Editing a minibinder against a MerR family regulator

The target is a MerR family transcriptional regulator from Bacillota, or possibly one domain of it: MRIKEVSKRFNVSITALRYYEKVGLFEDVNRVNGIREYEDKDIERLSLILTLKNIGLSNETILKYIELNEQGAHTKKQQIQVLKLERQKLLDSIHNQQKNIDSLDYLIYQLKDKEKIKHGEQK

The starting binder has 68 residues: GPPSPPDDDDEEEEEEEREERSPEALLEYAILALDWFLDAIRDGSSGSTIRAAFRDFLDYLLAFLAAQ

Structure prediction before any mutation:
């Protein structure tokens, strides 16, 4: 598959695909007559990269995970540990956002309580 | 620069080299490199990793400005 077709299929710019190769997310993309030829292994790798980006993994963590995945079944425990660490980061972020929501709820409550006092609500 | 490639097989590589030097591509490379730099900071990566990512960003940005 040629780079223009890959770009269209995955909705990734040609420049971004070239950049992914420059930074090591892709290695050894085959060239036929000087033209990049994305093989099935490359398409699977791109699909994995995009999945991990959509989940929110950083580029460095994606690179580490891809390198482990390329090594095969012998690294399955290490692959799981990478994903578990990211899962924990997401949980920590959820808990922090819950604290922010609680703070907003308190501020809203304070404004509503001031509204009740201002209107002279009866007991 | 590299020697000229063979005539019949080189059209995509010559087009790629020209496209990569365009102001549009240089700006997009700078934006992609900036994303890597910001990720490295967010992750608490090593100072050498952060500096390398910033250098890539700066190199593309300066090349973009020179191409204006």
């Amino acid at each position: 598959m040629r780079i223009k077709e890959v770009s269209k299929r995955f909705n990734v710019s040609i420049t971004a695909l070239r950049y992914y190769e420059k930074v090591g997310l892709f290695e050894d993309v085959n060239r036929v007559n000087g033209i990049r030829e994305y093989e099935d292994k490359d398409i699977e790798r791109l699909s994995l990269i995009l999945t991990l980006k959509n989940i929110g993994l950083s580029n460095e963590t994606i690179l580490k995970y891809i390198e482990l995945n390329e090594q095969g079944a012998h690294t399955k425990k290490q692959q799981i540990q990478v994903l578990k660490l990211e899962r924990q980061k997401l949980l920590d972020s959820i808990h922090n956002q819950q604290k922010n929501i609680d703070s907003l709820d308190y501020l809203i409550y304070q404004l509503k309580d001031k509204e009740k006092i201002k209107h002279g609500e009866q007991k | 620069g590299p020697p000229s490639p063979p005539d019949d097989d080189d059209e995509e590589e010559e087009e790629e080299e020209r496209e990569e030097r365009s102001p549009e591509a240089l700006l997009e490379y700078a934006i992609l490199a900036l994303d890597w730099f910001l990720d490295a900071i967010r992750d608490g990566s090593s100072g050498s990793t952060i500096r390398a990512a910033f250098r890539d960003f700066l190199d593309y940005l300066l090349a973009f400005l020179a191409a204006q």

The target site has three neighbouring parts. Arg2, Ile3, Lys4, Ile14 and Arg18, with the loop around Ile35, face the binder's first helix. Thr15, Ala16, Tyr19, Val23 and Leu25 form a largely nonpolar middle under its second helix, with Lys22 alongside. Ser58, Asn59 and Glu60 make a polar edge near that helix's end.

All structures and binding outcomes here are computed predictions, not measurements. Each trial edits the best binder so far, called the incumbent.

Trial 1. What do D43E, S48A and A53H do together? Binder Asp43, on helix 2, hydrogen-bonds to target Ser58 but lies near the like charge of target Glu60. Ser48 and Ala53, on binder helix 3, make no lasting contact.

Result: Predicted binding is improved, and all three edits carry forward. Glu43 hydrogen-bonds to target Ser58 and Thr61, while His53 replaces binder Ser45 as the partner of target Glu60. Longer reach across the polar edge may help, though no edit is isolated.

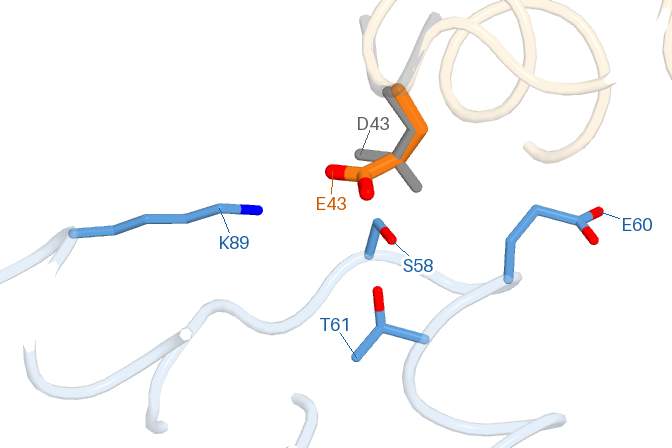
D43E beside target Ser58, Glu60, Thr61 and Lys89, with the old side chain gray, the new one orange and target residues blue. Only one of the repeated predictions is pictured each time, with dashes for its possible hydrogen bonds; a bond that most other predictions lack is treated as absent in the text.

Trial 2. What follows from shortening an acid with E16D? Glu16, on binder helix 1, rests against target Arg18 and forms a salt bridge with target Arg36.

Result: Predicted binding is essentially unchanged, and the incumbent stays. Asp16 makes a salt bridge and a backbone hydrogen bond with target Arg18. Binder Asp9 and Glu12 lose their packing against target Ile35, which may offset the new pairing.

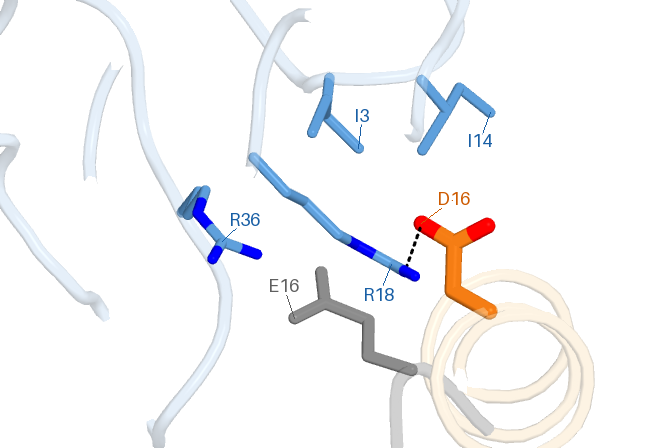
E16D with target Ile3, Ile14, Arg18 and Arg36.

Trial 3. How does the binder fare with Y29N, E43L and D56L? Its Tyr29, on helix 2, lies against target Thr15, Arg18 and Tyr19. Its Glu43 bonds to target Ser58 and Thr61, and its Asp56, on helix 3, grazes target Tyr19 and Lys22.

Result: The predicted effect is negative. Asn29 hardly reaches the target, Leu43 touches target Ser58 without hydrogen bonds, and Leu56 meets target Lys22. Losing the aromatic surface, the polar bonds or both could explain this.

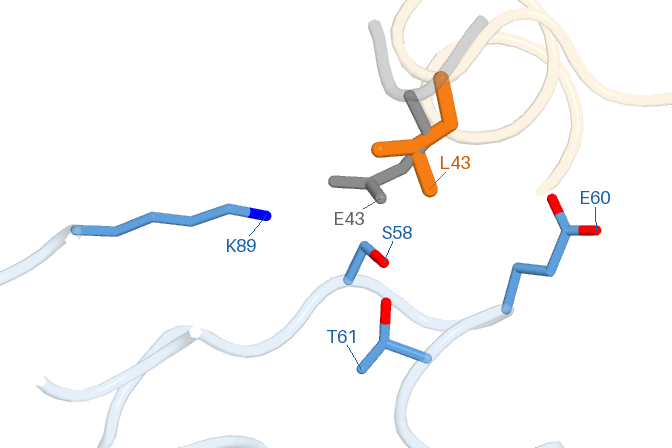
E43L with target Ser58, Glu60, Thr61 and Lys89.

Trial 4. What happens with D9N, A33N and E43K? Asp9, on binder helix 1, contacts target Asn33 and Ile35. On binder helix 2, Ala33 sits against target Tyr19, and Glu43 bonds to target Ser58 and Thr61.

Result: There is a large predicted loss. Asn9 has no stable contact, although the binder's new Asn33 hydrogen-bonds to target Tyr19 and Lys43 reaches target Glu60 and Thr61. Binder Leu32 and Trp36 each lose some packing, so a larger residue at 33 may disturb its neighbours.

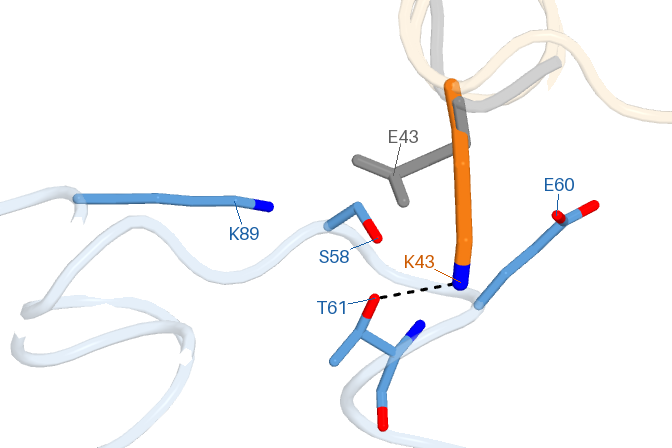
E43K with target Ser58, Glu60, Thr61 and Lys89.

Trial 5. What is the effect of E13F with E43H? Glu13, on binder helix 1, only brushes target Gly34, while binder Glu43 hydrogen-bonds to target Ser58 and Thr61.

Result: The pair brings a predicted gain and joins the incumbent. Phe13 lies on target Gly34, and His43 rests on target Ser58 without the former hydrogen bonds. Binder Ser45 takes target Glu60 back from His53. Glycine leaves backbone exposed, which plausibly suits a flat ring, but either edit could be responsible.

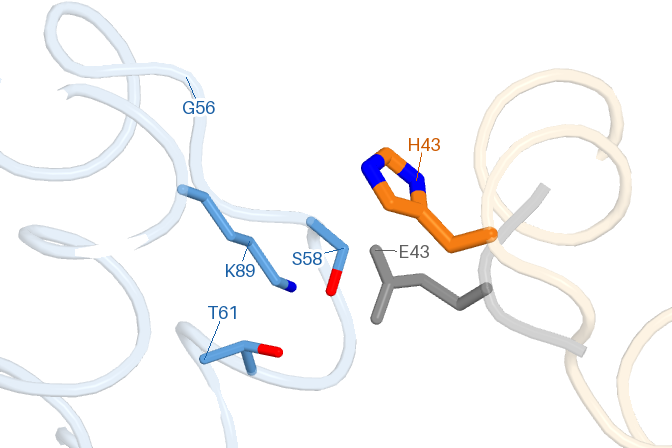
E43H with target Gly56, Ser58, Thr61 and Lys89.

Trial 6. What does removing a hydroxyl with Y29F do? Binder Tyr29 now touches target Thr15, Arg18, Tyr19 and Lys22.

Result: Predicted binding is reduced. Phe29 keeps the other contacts but loses target Lys22. The hydroxyl may give the ring useful reach toward this charged border of the nonpolar patch.

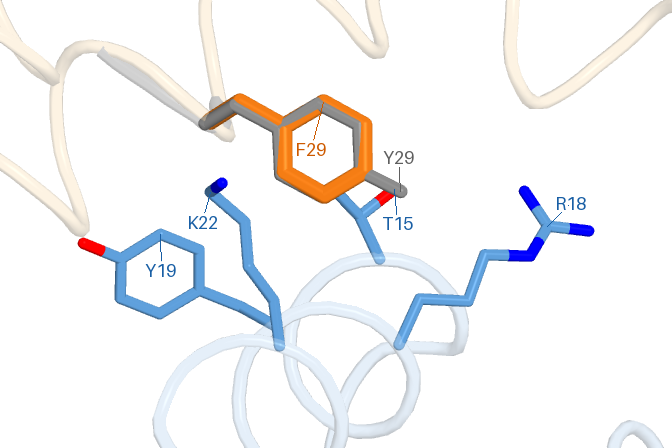
Y29F with target Thr15, Arg18, Tyr19 and Lys22.

Trial 7. What if Y29F comes with D56Y? Binder Tyr29 spans target Thr15, Arg18, Tyr19 and Lys22, whereas binder Asp56 has no regular partner.

Result: This variant is inferior by the score. Phe29 again loses target Lys22, and Tyr56 now leans on that lysine. Touching it from helix 3 apparently does not make up for the change at 29.

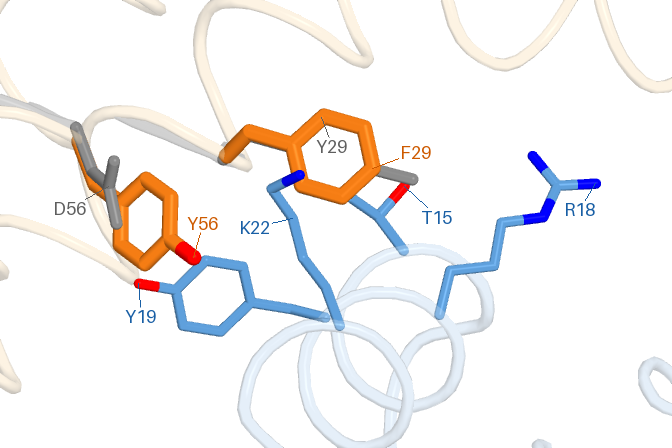
Y29F and D56Y with target Thr15, Arg18, Tyr19 and Lys22.

Trial 8. How do D9S, E16N and H43L compare with the incumbent? Binder Asp9 forms a salt bridge with target Arg2 and contacts target Asn33 and Ile35. Binder Glu16 has a backbone hydrogen bond to target Arg18, and His43 touches target Ser58.

Result: Predicted binding is sharply reduced. Ser9 keeps only a hydrogen bond to target Asn33, Asn16 retains the backbone bond, and Leu43 shifts to target Glu60. Removing acids beside an arginine-rich surface may be costly, as may placing leucine against a carboxylate.

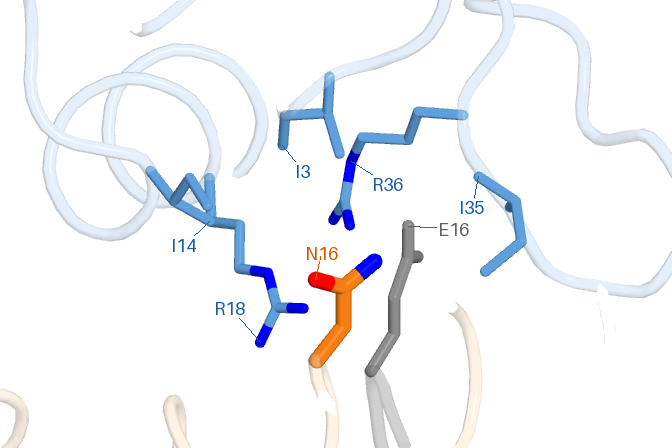
E16N with target Ile3, Ile14, Arg18, Ile35 and Arg36.

Trial 9. What comes of a smaller ring, W36F? Trp36, on binder helix 2, contacts target Tyr19, Val23, Leu25, Asn59 and Leu63.

Result: The predicted effect is strongly negative. Phe36 picks up target Tyr20 but loses target Leu25 and Leu63, and binder Glu19 loses its salt bridge to target Arg18. Tryptophan's broader ring probably fills this nonpolar region more completely.

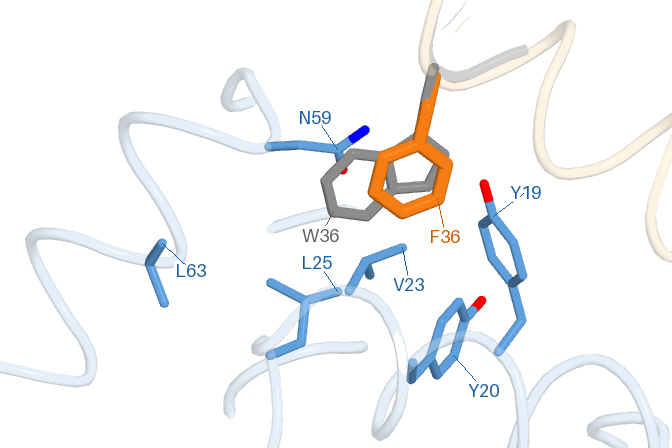
W36F with target Tyr19, Tyr20, Val23, Leu25, Asn59 and Leu63.

Trial 10. What does added bulk do in A33I? Binder Ala33 makes only glancing contact with target Tyr19.

Result: A large predicted loss follows. Ile33 presses on target Tyr19, while binder Tyr29, a turn away, loses target Arg18. The branched side chain may act as a wedge where alanine allows a close approach.

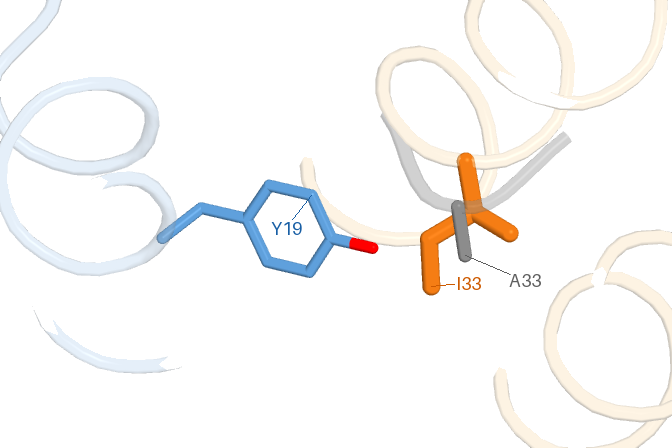
A33I with target Tyr19.

Trial 11. What happens when Y29H, W36F and D39S are combined? Binder Tyr29 touches target Thr15, Arg18, Tyr19 and Lys22, and Trp36 covers the patch around target Val23. Further along binder helix 2, Asp39 touches target Ser58 and hydrogen-bonds to the side chain and backbone of target Asn59.

Result: Predicted binding is reduced. His29 keeps only target Thr15, Ser39 bonds to the backbone of target Glu60, and Phe36 retains tryptophan's partners. The loss is milder than with W36F alone, perhaps helped by new salt bridges from binder Glu16 and Glu17 to target Arg18, but the contacts do not settle why.

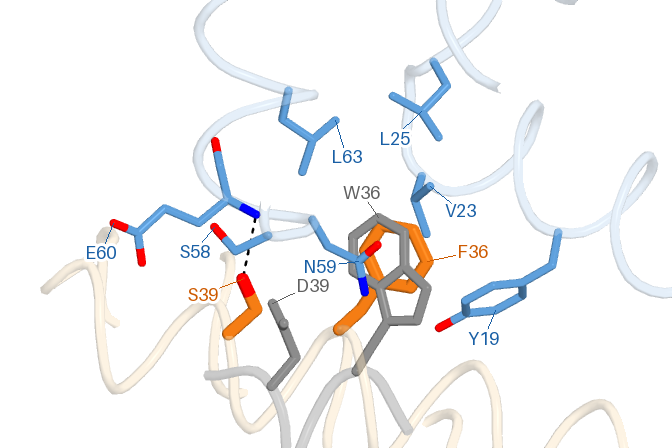
W36F and D39S with target Tyr19, Val23, Leu25, Ser58, Asn59, Glu60 and Leu63.

Trial 12. What do F13V, E16F and T49N bring? Binder Phe13 covers target Gly34, Glu16 has its backbone bond to target Arg18, and Thr49, on binder helix 3, skims target Glu60.

Result: The variant is far inferior by the score. Val13 moves to target Ile35, Phe16 meets target Ile14 and Arg18, and Asn49 remains marginal. Binder Asp9, Glu19 and Tyr29 all lose contacts, suggesting that the reshaped helix 1 sits less well.

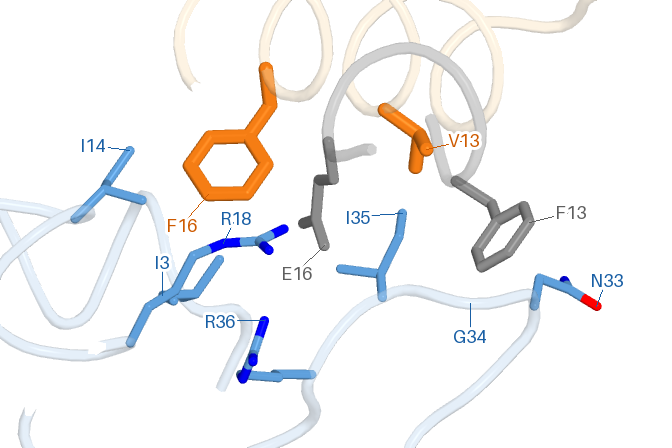
E16F and F13V with target Ile3, Ile14, Arg18, Asn33, Gly34, Ile35 and Arg36.

Trial 13. How does E16L fare? The only steady contact of binder Glu16 is its backbone hydrogen bond to target Arg18.

Result: The predicted effect is positive, and Leu16 enters the incumbent. It keeps that bond and nestles among target Ile3, Lys4, Ile14 and Ile35. Leucine seems to fit this isoleucine cluster well enough to outweigh lost contacts, including the salt bridge from binder Glu19 to target Arg18.

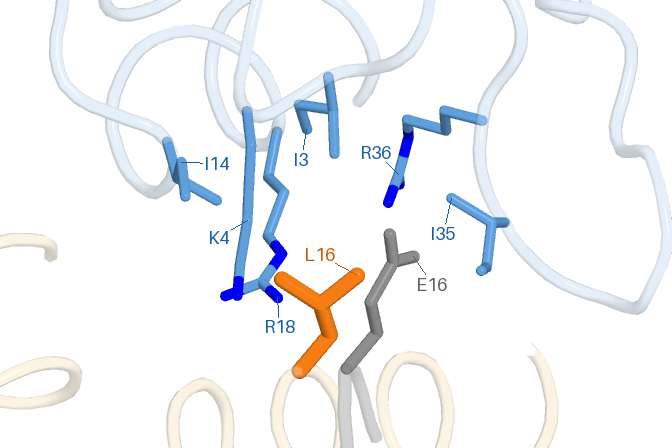
E16L with target Ile3, Lys4, Ile14, Arg18, Ile35 and Arg36.

Trial 14. What is the effect of E12D, E28Q and L32K? Binder Glu12 pairs with target Arg2 and touches target Ile35. On binder helix 2, Glu28 hydrogen-bonds to target Ser13 and Thr15, and Leu32 covers target Thr15, Ala16 and Tyr19.

Result: Predicted binding is greatly reduced, and the binder cannot be placed reliably. Burying lysine's charge in the nonpolar middle is a plausible cause, though the other edits may contribute.

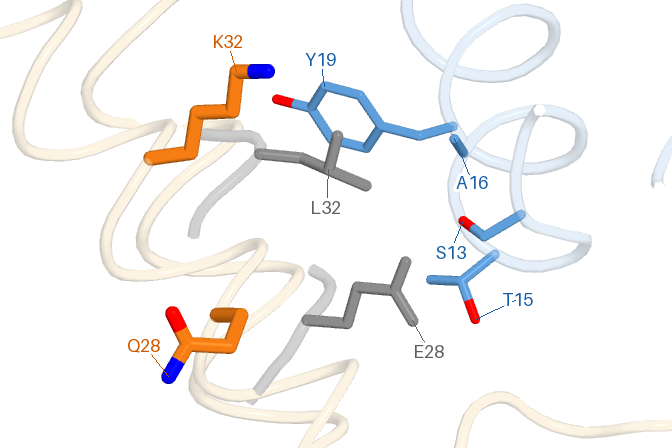
L32K and E28Q, laid onto the incumbent's pose, with target Ser13, Thr15, Ala16 and Tyr19.

Trial 15. What follows from E12S with W36N? Binder Glu12 contacts target Arg2 and Ile35, and binder Trp36 contacts target Tyr19, Val23, Leu25, Asn59 and Leu63.

Result: The predicted loss is large, with no dependable bound arrangement. These short, neutral polar residues probably replace neither the salt bridge nor the ring's packing.

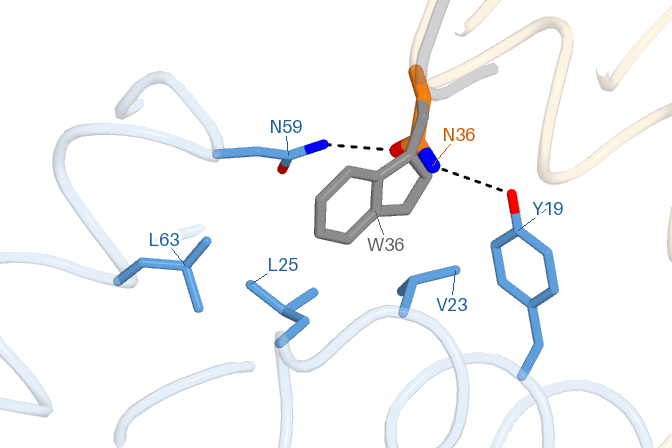
W36N with target Tyr19, Val23, Leu25, Asn59 and Leu63.

Trial 16. What about E20Q with W36K? Glu20, on binder helix 1, lies along target Arg18 in a salt bridge, while binder Trp36 covers the patch around target Val23.

Result: The predicted effect is strongly negative, and the complex is too uncertain to assign contacts. Glutamine cannot form a salt bridge, and a thin, charged lysine is likely a poor substitute for a broad ring.

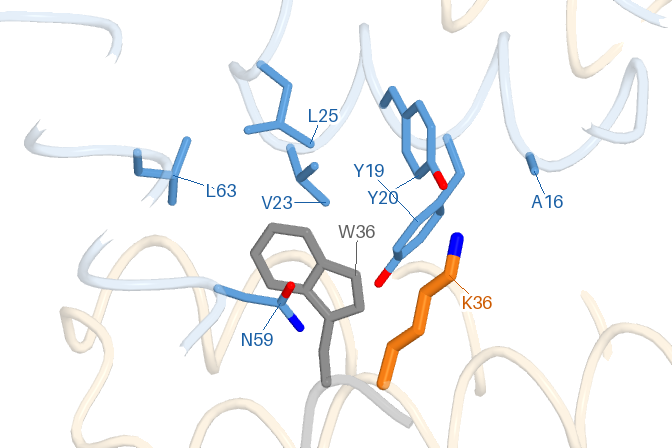
W36K, laid onto the incumbent's pose, with target Ala16, Tyr19, Tyr20, Val23, Leu25, Asn59 and Leu63.

Trial 17. What does E20Y do alone? Binder Glu20 offers target Arg18 both packing and an opposite charge.

Result: Predicted binding is much reduced. Tyr20 scarcely meets the arginine, and binder Asp9, Glu12 and Leu16 each lose a contact. The salt bridge may help hold all of helix 1 in position.

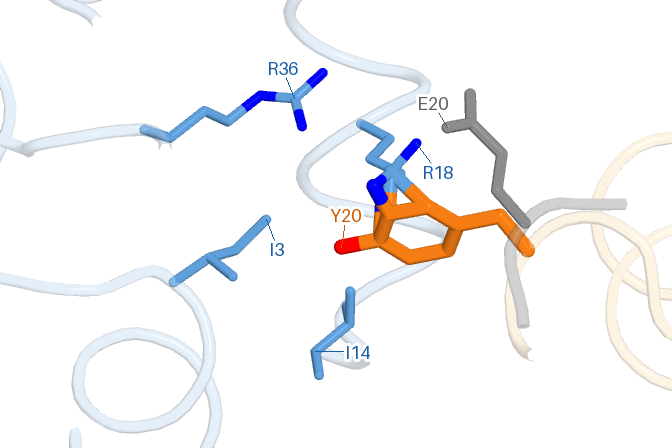
E20Y with target Ile3, Ile14, Arg18 and Arg36.

Trial 18. How does the binder respond to E15Q and W36Q? Its Glu15, on helix 1, forms a salt bridge with target Lys4, and its Trp36 rests on the patch around target Val23.

Result: It is far inferior by the score, and no trustworthy pose emerges. Losing tryptophan is the likelier cause, given the other edits at 36, but neutralising Glu15 may also matter.

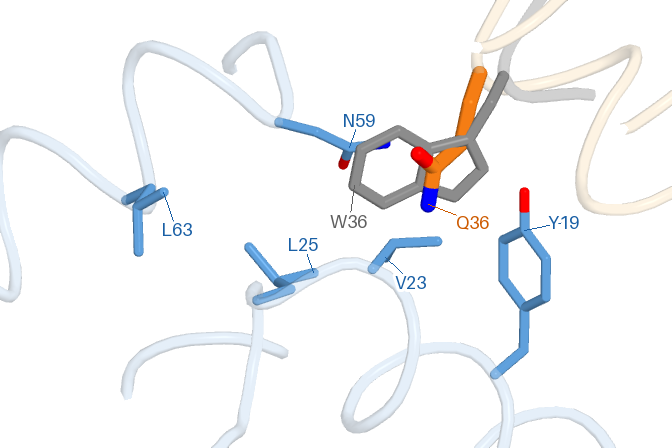
W36Q with target Tyr19, Val23, Leu25, Asn59 and Leu63.

Trial 19. What does D56Y do alone? Binder Asp56 just grazes target Tyr19.

Result: Predicted binding is about the same, so the edit is not kept. Tyr56 settles against target Tyr19 and Lys22, but this added contact appears to contribute little.

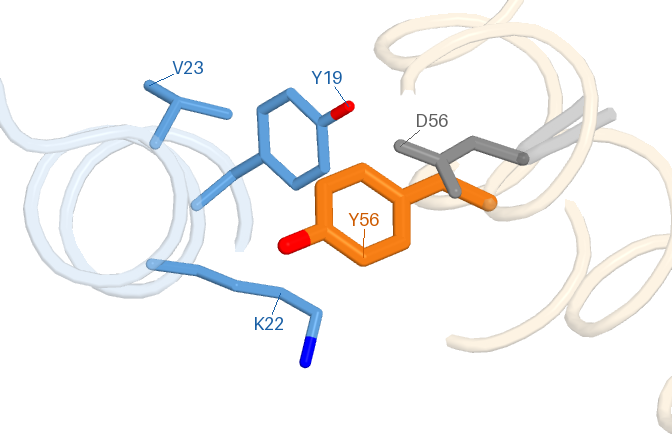
D56Y with target Tyr19, Lys22 and Val23.

The best design overall is the one from trial 13: GPPSPPDDDDEEFEELEREERSPEALLEYAILALDWFLDAIRHGSSGATIRAHFRDFLDYLLAFLAAQ

It carries E13F, E16L, D43H (by way of glutamate), S48A and A53H. Its predicted binding is greatly improved over the start, and its interface is modelled with confidence.

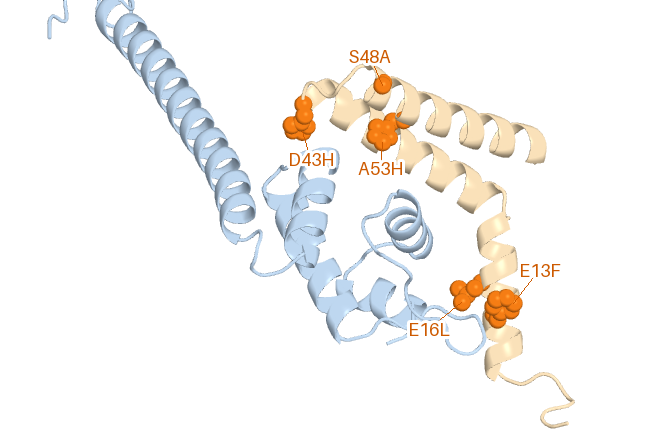
The final complex, with the target pale blue, the binder pale orange and side chains that differ from the start as orange spheres.

What does this target want from a binder? On helix 2, the predictions favor a closely fitted nonpolar core: a broad Trp36 over target Tyr19, Val23, Leu25 and Leu63, Tyr29 with its hydroxyl, and a small Ala33. Single edits support each of these. Binder Leu32 and the hydrogen-bonding Glu28 and Asp39 also look worth keeping, though they are changed only alongside other edits.

On helix 1, the predictions favor Leu16 among the target's isoleucines, surrounded by acids facing positive charges. Binder Glu20 opposite target Arg18 has the clearest support. Binder Asp9 and Glu12 pair with target Arg2, and Glu15 with target Lys4. Binder Phe13 on target Gly34 and, on helix 2, His43 on target Ser58 are favored as a pair.

The predictions argue against smaller or polar residues at binder position 36, bulk at 33, trimming Tyr29, replacing the acid at 20 and, less certainly, a charge at 32. They favor side chains that fit without displacing their neighbours, since a new contact alone does not ensure a predicted gain.